# Mutations in an antibody Fv directed at 2-C-methyl-D-erythritol 2,4-cyclodiphosphate synthase

The target is bacterial 2-C-methyl-D-erythritol 2,4-cyclodiphosphate synthase.

Target sequence: MRVGLGYDIHRLVTGRKLVLGGVEIPFEKGLDGHSDADVLVHAVCDAVLGAAGMDDIGAHFPETDDRFRDIRSLLLLEEVRNMISGKGFAVINIDATVIAQAPRLGSYREAMEKNIAGALSITSSLVNVKFTTNEKLGPVGTGEGIAAMGIAMVESV

Starting Fv, numbered sequentially along each chain: VH: EVQLLESGGGLVQPGGSLRLSCAASGFTVDDYHMAWVRQAPGKGLEWVSRISRYSDLTHYADSVKGRFTISRDNSKNTLYLQMNSLRAEDTAVYYCAGNVYFGVRVGGKLVEKLLEHWGQGTLVTVSS VL: DIQMTQSPSSLSASVGDRVTITCRASQSIYNQLAWYQQKPGKAPKLLIYKASSLQTGVPSRFSGSGSGTEFSLTISGLQPDDFATYYCQQRFVFSLTFGQGTKVEIK

This is the structural model for those sequences.
Amino acid sequence: MRVGLGYDIHRLVTGRKLVLGGVEIPFEKGLDGHSDADVLVHAVCDAVLGAAGMDDIGAHFPETDDRFRDIRSLLLLEEVRNMISGKGFAVINIDATVIAQAPRLGSYREAMEKNIAGALSITSSLVNVKFTTNEKLGPVGTGEGIAAMGIAMVESV
Amino acid sequence: EVQLLESGGGLVQPGGSLRLSCAASGFTVDDYHMAWVRQAPGKGLEWVSRISRYSDLTHYADSVKGRFTISRDNSKNTLYLQMNSLRAEDTAVYYCAGNVYFGVRVGGKLVEKLLEHWGQGTLVTVSS
Amino acid sequence: DIQMTQSPSSLSASVGDRVTITCRASQSIYNQLAWYQQKPGKAPKLLIYKASSLQTGVPSRFSGSGSGTEFSLTISGLQPDDFATYYCQQRFVFSLTFGQGTKVEIK
Repeated sequence: MRVGLGYDIHRLVTGRKLVLGGVEIPFEKGLDGHSDADVLVHAVCDAVLGAAGMDDIGAHFPETDDRFRDIRSLLLLEEVRNMISGKGFAVINIDATVIAQAPRLGSYREAMEKNIAGALSITSSLVNVKFTTNEKLGPVGTGEGIAAMGIAMVESV
Repeated sequence: EVQLLESGGGLVQPGGSLRLSCAASGFTVDDYHMAWVRQAPGKGLEWVSRISRYSDLTHYADSVKGRFTISRDNSKNTLYLQMNSLRAEDTAVYYCAGNVYFGVRVGGKLVEKLLEHWGQGTLVTVSS
Repeated sequence: DIQMTQSPSSLSASVGDRVTITCRASQSIYNQLAWYQQKPGKAPKLLIYKASSLQTGVPSRFSGSGSGTEFSLTISGLQPDDFATYYCQQRFVFSLTFGQGTKVEIK
């Protein structure tokens, strides 16, 4: 069994949709990036790739490749699952934390877990998404960005 | 027993629209990765679009992007392909296809199949 | 899109022959390749998934091999029921593109 860790942070800006775990969340700001900037899904991608020893999301889906412009990040996660399957690995479970001062995210937990589980072809009970503030400290705590971290376990199959 | 049955094909003028349906039985369309694949008369298979299991994640071939929309209605257990701005080169038999139950382990081995089940196809003819 | 190139485009063979069909991808697709059989007027039928895994109910005379960019389908001891067109298909980088097909005809 192998474990991987992922971390990502994106700036909150006006004029963008807020997408976390594949869920569009009503808010006055959204996350900035080349894709839909889904920081939770990006952290999970990095965790899964890390567990398989396959670098990170940027190595496989560079911002310079127009195929990935405005793409839904859950499609990237689905592709990451296909890639680790190609190397003989399957995802066992995901544990993730979204660090955001605002908005409140708890009511979207189940949908985020379902979306991530669907992309990884595992049952939703194997995906756990948690939420915390940054205690009003630093850029996340002052509302300048949202961060996420994820841990993935994979097994040889 | 898993069955897929396409309908909604027919003759349509260039620039017209048509909606194909794929009725499923023996499984739930939400549990499958589903796709449309077409075959022009005397030609090979061409992938058209797909929709991912448990979500509305969709992807399209470049030849149909912006004109076709894949969707599903879980209450009717049915997959759809909305085809707009049809062209003569869209003339083909359209197949609905999908995977049986994704992510099942058999003897500790994850079973991951591509397009396991296919319908019989429905003919779309785009002609003046 | 990933281009899938099959060869040969057609072949003639006799019952009992061993035939091999190749498929090349324009970039690495790891093992994310399937093989399908299609007879005239019929829907395609899955034979092989993940490059080498045999679909349930498919005779063991069919086998698949390869990874990365080069793959093959082998039919050992060709039977009358095996005269058909064969397609490879990838499912990497969001798409499901097919090869052009290989027609296997009776000699």

All structures and binding changes described here are computational predictions, not laboratory measurements.

## The CDR-H3 loop

The VH Leu110Ile mutant should bind the target less avidly than the starting Fv, which serves as the initial working design. Leu110 only grazes Ala90, in a target strand, and the mutant cannot be placed reliably on the target. Isoleucine branches closer to the backbone and may alter the loop's shape, but so slight a contact does not explain the loss.

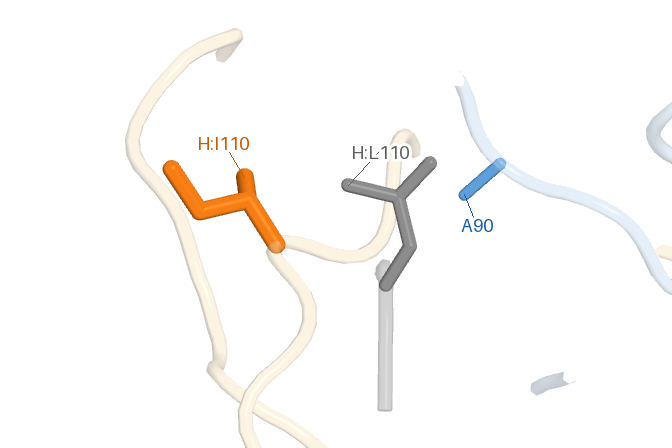
VH Leu110Ile near target Ala90, with the old side chain in gray, the new one in orange and target residues in blue. Dashes in these pictures mark polar contacts in a single prediction; the text counts only contacts that most of the models share.

There is reason to expect that VH Arg105Phe + Glu112Leu weakens binding. In the working design, Arg105 forms a salt bridge with target Glu155, and Glu112 hydrogen-bonds to target Ser85. Neither hydrophobic replacement can make such interactions, and the mutant's position is uncertain. Either mutation, or both, could be responsible.

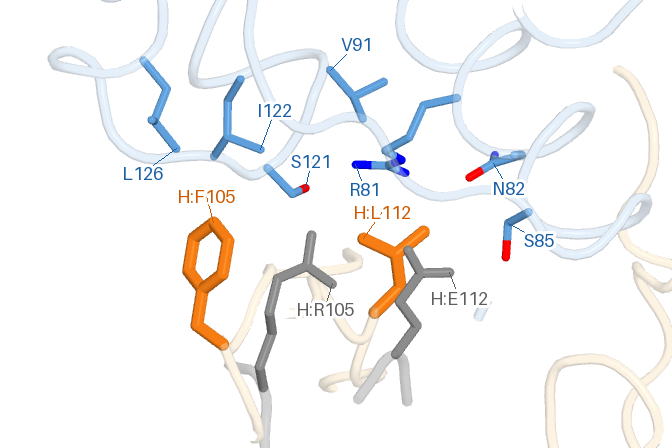
VH Arg105Phe + Glu112Leu, with target residues including Arg81, Asn82 and Ser85.

For VH Gly103Ser, the predicted consequence for complex formation is a large loss. Gly103 makes only glancing contact with target Ser121, and no dependable binding arrangement emerges for the serine mutant. The contacts leave the size of this effect unexplained.

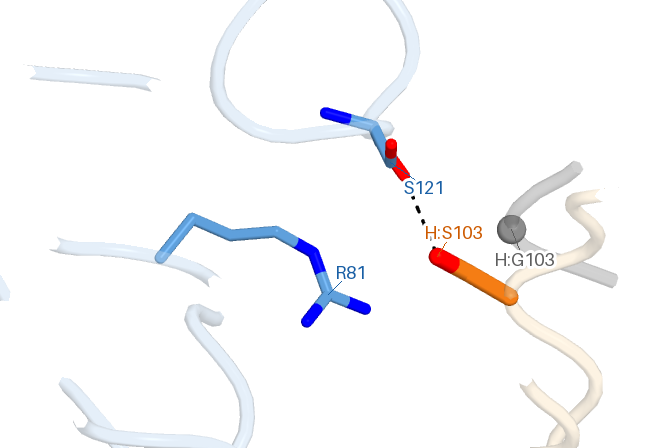
VH Gly103Ser beside target Arg81 and Ser121.

## The target surface around Leu75 and Glu79

The VL Val93Asp mutant has a much lower predicted affinity than the working design. The backbone of Val93, in CDR-L3, hydrogen-bonds to Glu79 on a target helix, whereas the mutant has no well-defined placement. Aspartate retains the backbone groups but brings a negative charge close to that glutamate, so repulsion is a plausible cause.

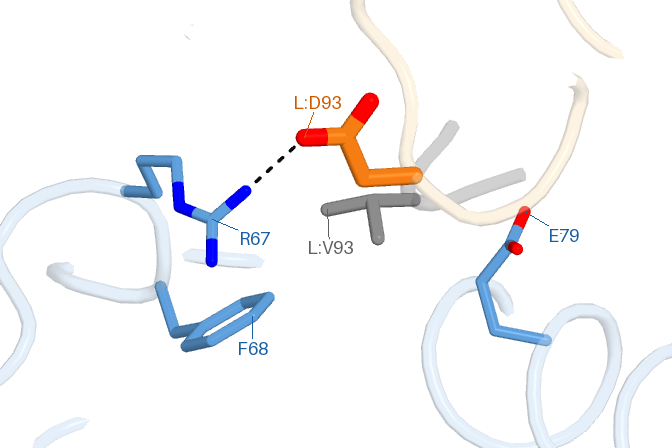
VL Val93Asp with target Arg67, Phe68 and Glu79.

The VH Leu57Ile mutant should bind less avidly than the working design. Leu57, in CDR-H2, rests against target Arg72, Leu74 and Leu75, and with isoleucine the complex is no longer modelled with confidence. Since the two side chains match in size and are both hydrophobic, this patch probably discriminates by shape.

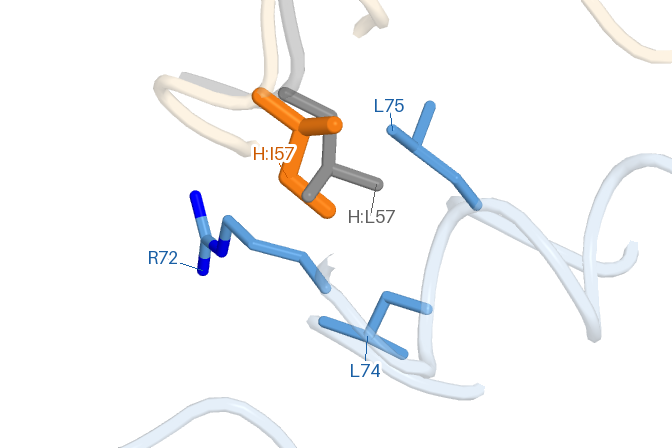
VH Leu57Ile, overlaid on the earlier design's pose, with target Arg72, Leu74 and Leu75.

## CDR-H3 and the CDR-H2 contact near target Gly118

There is reason to expect that VH Lys113Val strengthens binding, and the mutation enters the working design. Neither lysine nor valine has a persistent target contact at this CDR-H3 position. Elsewhere, VH Tyr101 now lies against target Arg81 and VH Lys109 against target Val157, while the hydrogen bond from VH Glu112 to target Ser85 and the contact of VL Phe94 with target Leu76 disappear. The benefit appears indirect, perhaps arising from a change in how the loop is presented.

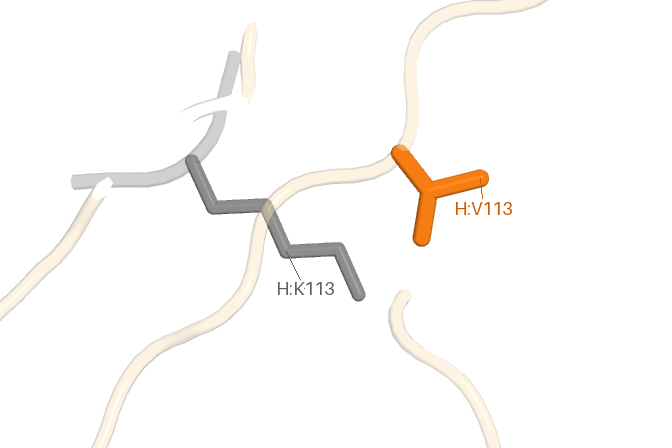
VH Lys113Val, with the old binder overlaid on the new pose and no target residue near enough to be drawn.

For VH Tyr54Ile + VL Arg91Lys, the predicted consequence for complex formation is little or no difference, and neither mutation is kept. VH Tyr54 contacts target Lys114 and Gly118, whereas isoleucine sits among target Leu74, Glu78, Asn115, Gly118 and Ala119. At VL position 91, arginine and lysine alike just brush target Asn82.

VH Arg53 gains a hydrogen bond to the target Gly118 backbone, and VH Leu110 gains contact with target Ala90, but the salt bridge from VH Asp30 to target Lys114 is lost. These changes may offset one another, although the effects of the two mutations cannot be separated.

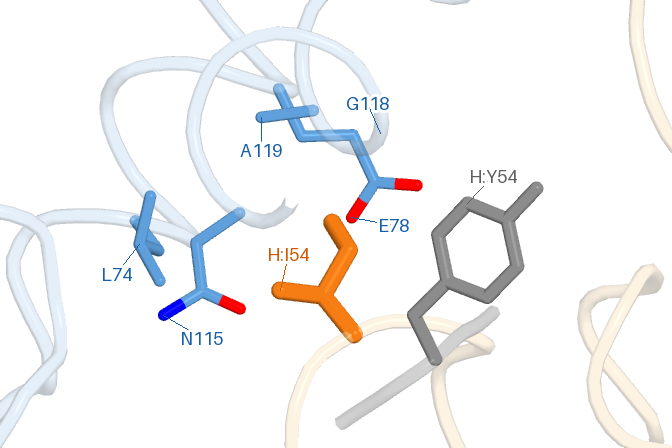
VH Tyr54Ile, with the old binder overlaid on the new pose, among target Leu74, Glu78, Asn115, Gly118 and Ala119.

The VH Tyr54Val mutant has a lower predicted affinity than the working design. Like isoleucine, valine contacts target Leu74, Asn115, Gly118 and Ala119, and the salt bridge from VH Asp30 to target Lys114 again disappears. Valine, however, does not reach target Glu78. It may be too small to fill the site, although the comparison is imperfect because the isoleucine mutant also carries a VL mutation.

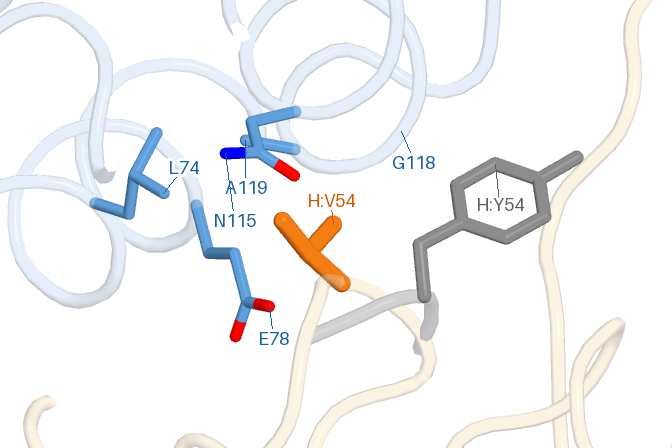
VH Tyr54Val, with the old binder overlaid on the new pose, near target Leu74, Glu78, Asn115, Gly118 and Ala119.

## The target's C-terminal residues and its helical face

The VH Leu110Gln mutant should bind far less avidly than the working design. In the Lys113Val background, Leu110 lies against target Glu155 and Val157 and makes a backbone hydrogen bond to Glu155. The glutamine mutant finds no convincing placement. A polar amide is probably a poor substitute for leucine against the nonpolar side chain of target Val157.

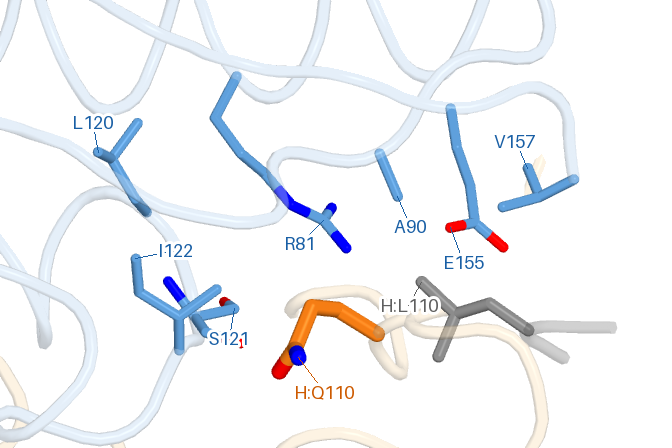
VH Leu110Gln, overlaid on the earlier design's pose, with target residues including Ala90, Glu155 and Val157.

There is reason to expect that VH Leu110Ile, now combined with Lys113Val, makes binding much weaker. Isoleucine contacts target Ala90 and Glu155 but lacks leucine's backbone hydrogen bond and its contact with target Val157. The neighboring VH Lys109 also loses touch with that valine. Taken together, the mutants at position 110 suggest that leucine's shape matters as well as its hydrophobicity.

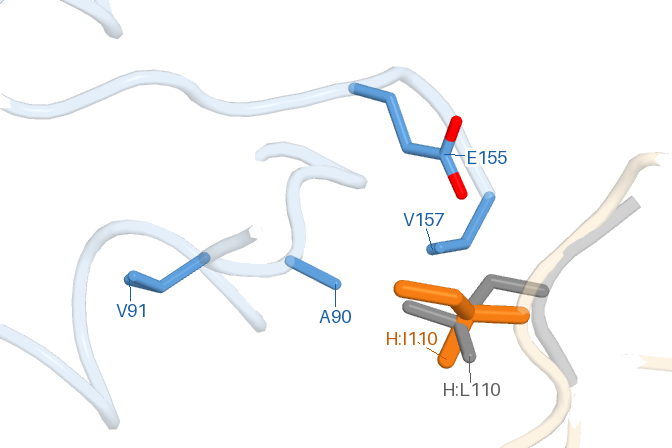
VH Leu110Ile with target Ala90, Val91, Glu155 and Val157.

For VH Leu57Phe, the predicted consequence for complex formation is a loss. The ring keeps leucine's contacts with target Arg72 and Leu74 but not with Leu75. Farther away, VL Gln32 loses its hydrogen bond to the target Asn82 backbone, and VL Phe94 parts from target Phe68. The bulkier residue may shift the whole Fv, consistent with the preference for leucine's shape inferred from Leu57Ile.

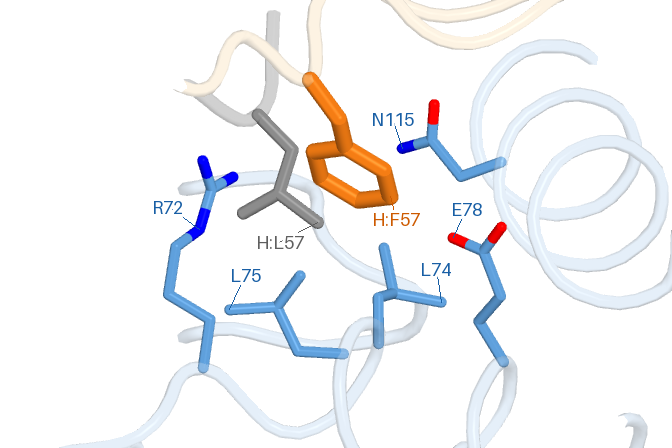
VH Leu57Phe with target residues including Arg72, Leu74 and Leu75.

The VH Tyr101Ser + Arg105Asp mutant has a much lower predicted affinity than the working design. Tyr101 lies against target Arg81 and Arg105 pairs with target Glu155, but the mutant's orientation is unresolved. Serine removes the aromatic surface, and aspartate places a negative charge where a positive one met the glutamate. Both are plausible liabilities, and neither is tested alone.

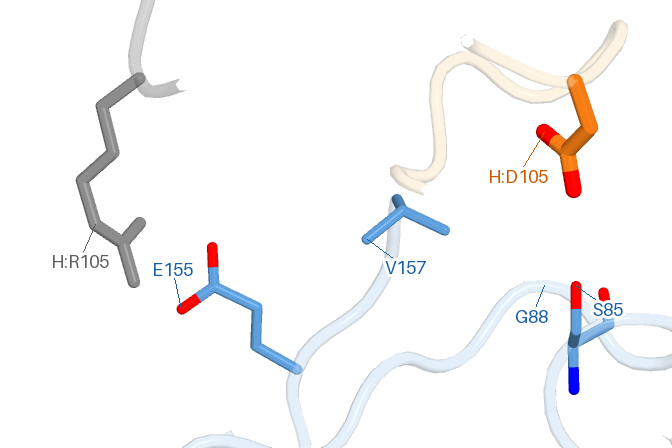
VH Arg105Asp, overlaid on the earlier design's pose, with target Ser85, Gly88, Glu155 and Val157.

The VL Tyr30Glu mutant should bind far less avidly than the working design. Tyr30, in CDR-L1, rests on target Met83, and the glutamate mutant cannot be positioned with any certainty. Methionine offers a nonpolar surface that probably suits an aromatic ring much better than a carboxylate, which is costly to remove from water.

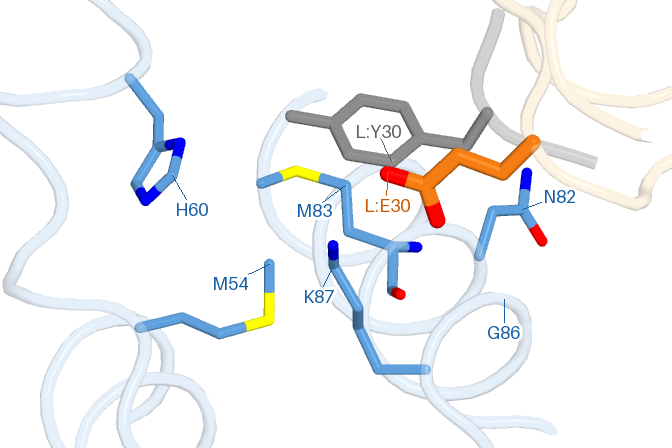
VL Tyr30Glu with target residues including Met54, Met83, Gly86 and Lys87.

## The target surface from Asn115 to Ile122

There is reason to expect that VH Ser55Ala makes binding much stronger, and it joins Lys113Val in the working design. Ser55 hardly reaches target Asn115, whereas Ala55 hydrogen-bonds to it through the backbone. VH Arg53 gains a hydrogen bond to the target Gly118 backbone, and VH Tyr54 moves from target Lys114 onto Leu74 and Leu75. The salt bridge from VH Asp30 to target Lys114 and the hydrogen bond from VH Ser52 to target Glu78 are lost. Removing the hydroxyl may let CDR-H2 settle more closely against the target helices, outweighing those losses.

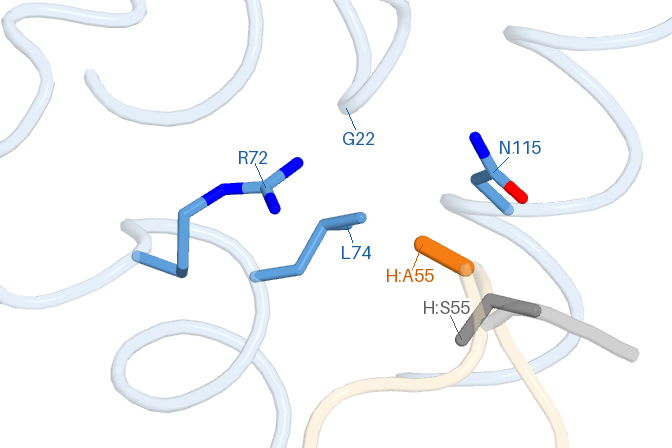
VH Ser55Ala with target Gly22, Arg72, Leu74 and Asn115.

For VH Ser52Ala + Gly103Asn, the predicted consequence for complex formation is a gain, and both mutations are retained. Position 52 now has no lasting target contact as either serine or alanine. Gly103 also has none, while asparagine lightly touches target Ala90, Val91, Ser121 and Ile122. VH Tyr54 loses its contact with target Leu75, and VL Gln27 its hydrogen bond to target Arg67.

These contacts do not clearly account for the gain, and neither mutation can be credited alone. The result does show that position 103 need not be glycine in this background, despite the earlier loss with serine.

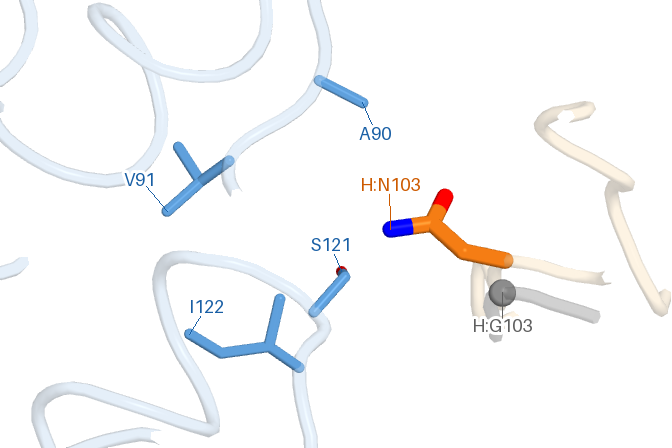
VH Gly103Asn with target Ala90, Val91, Ser121 and Ile122.

## The resulting Fv and the target's preferences

The best design carries VH Ser52Ala + Ser55Ala + Gly103Asn + Lys113Val, with VL unchanged. Its interface is modelled with confidence, and it is predicted to bind far more strongly than the starting Fv.

Final sequence: VH: EVQLLESGGGLVQPGGSLRLSCAASGFTVDDYHMAWVRQAPGKGLEWVSRIARYADLTHYADSVKGRFTISRDNSKNTLYLQMNSLRAEDTAVYYCAGNVYFNVRVGGKLVEVLLEHWGQGTLVTVSS VL: DIQMTQSPSSLSASVGDRVTITCRASQSIYNQLAWYQQKPGKAPKLLIYKASSLQTGVPSRFSGSGSGTEFSLTISGLQPDDFATYYCQQRFVFSLTFGQGTKVEIK

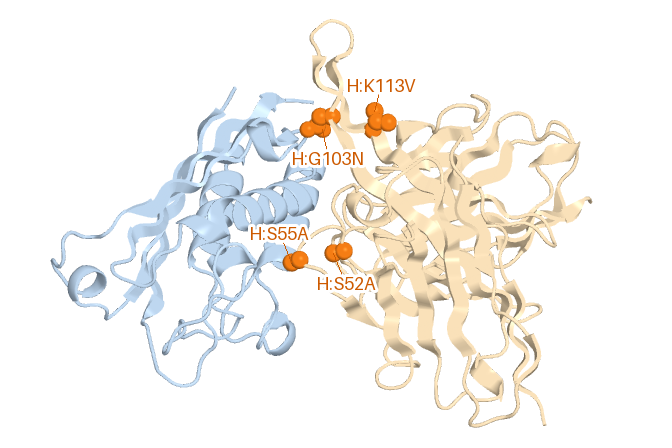
The whole final complex, with the target in pale blue, the Fv in pale orange and side chains that differ from the start as orange spheres.

The predictions favor a CDR-H2 that fits closely against target Leu74, Leu75 and the stretch from Asn115 to Ala119. This calls for alanine at VH 55, leucine at VH 57 and a sizeable residue at VH 54, where tyrosine both provides packing and hydrogen-bonds to target Glu78. VH Arg50 forms a salt bridge with the same glutamate, and VH Arg53 bonds to the target Gly118 backbone.

In CDR-H3, the favored design has leucine at VH 110 against target Glu155 and Val157, and valine at the noncontacting VH 113. It also keeps VH Arg105 opposite target Glu155, with VH Tyr101 and Glu112 beside target Arg81, although these residues are tested only in double mutants. VL contributes mainly aromatic and nonpolar side chains: Tyr30 and Phe92 at target Met83, Val93 at target Glu79, and Phe94 at target Leu75.

The predictions disfavor acidic residues at VL 30 and 93, valine at VH 54, serine at VH 103, and the loss of the charged CDR-H3 contacts. They also disfavor phenylalanine at VH 57, glutamine at VH 110, and even the conservative exchange of either leucine for isoleucine.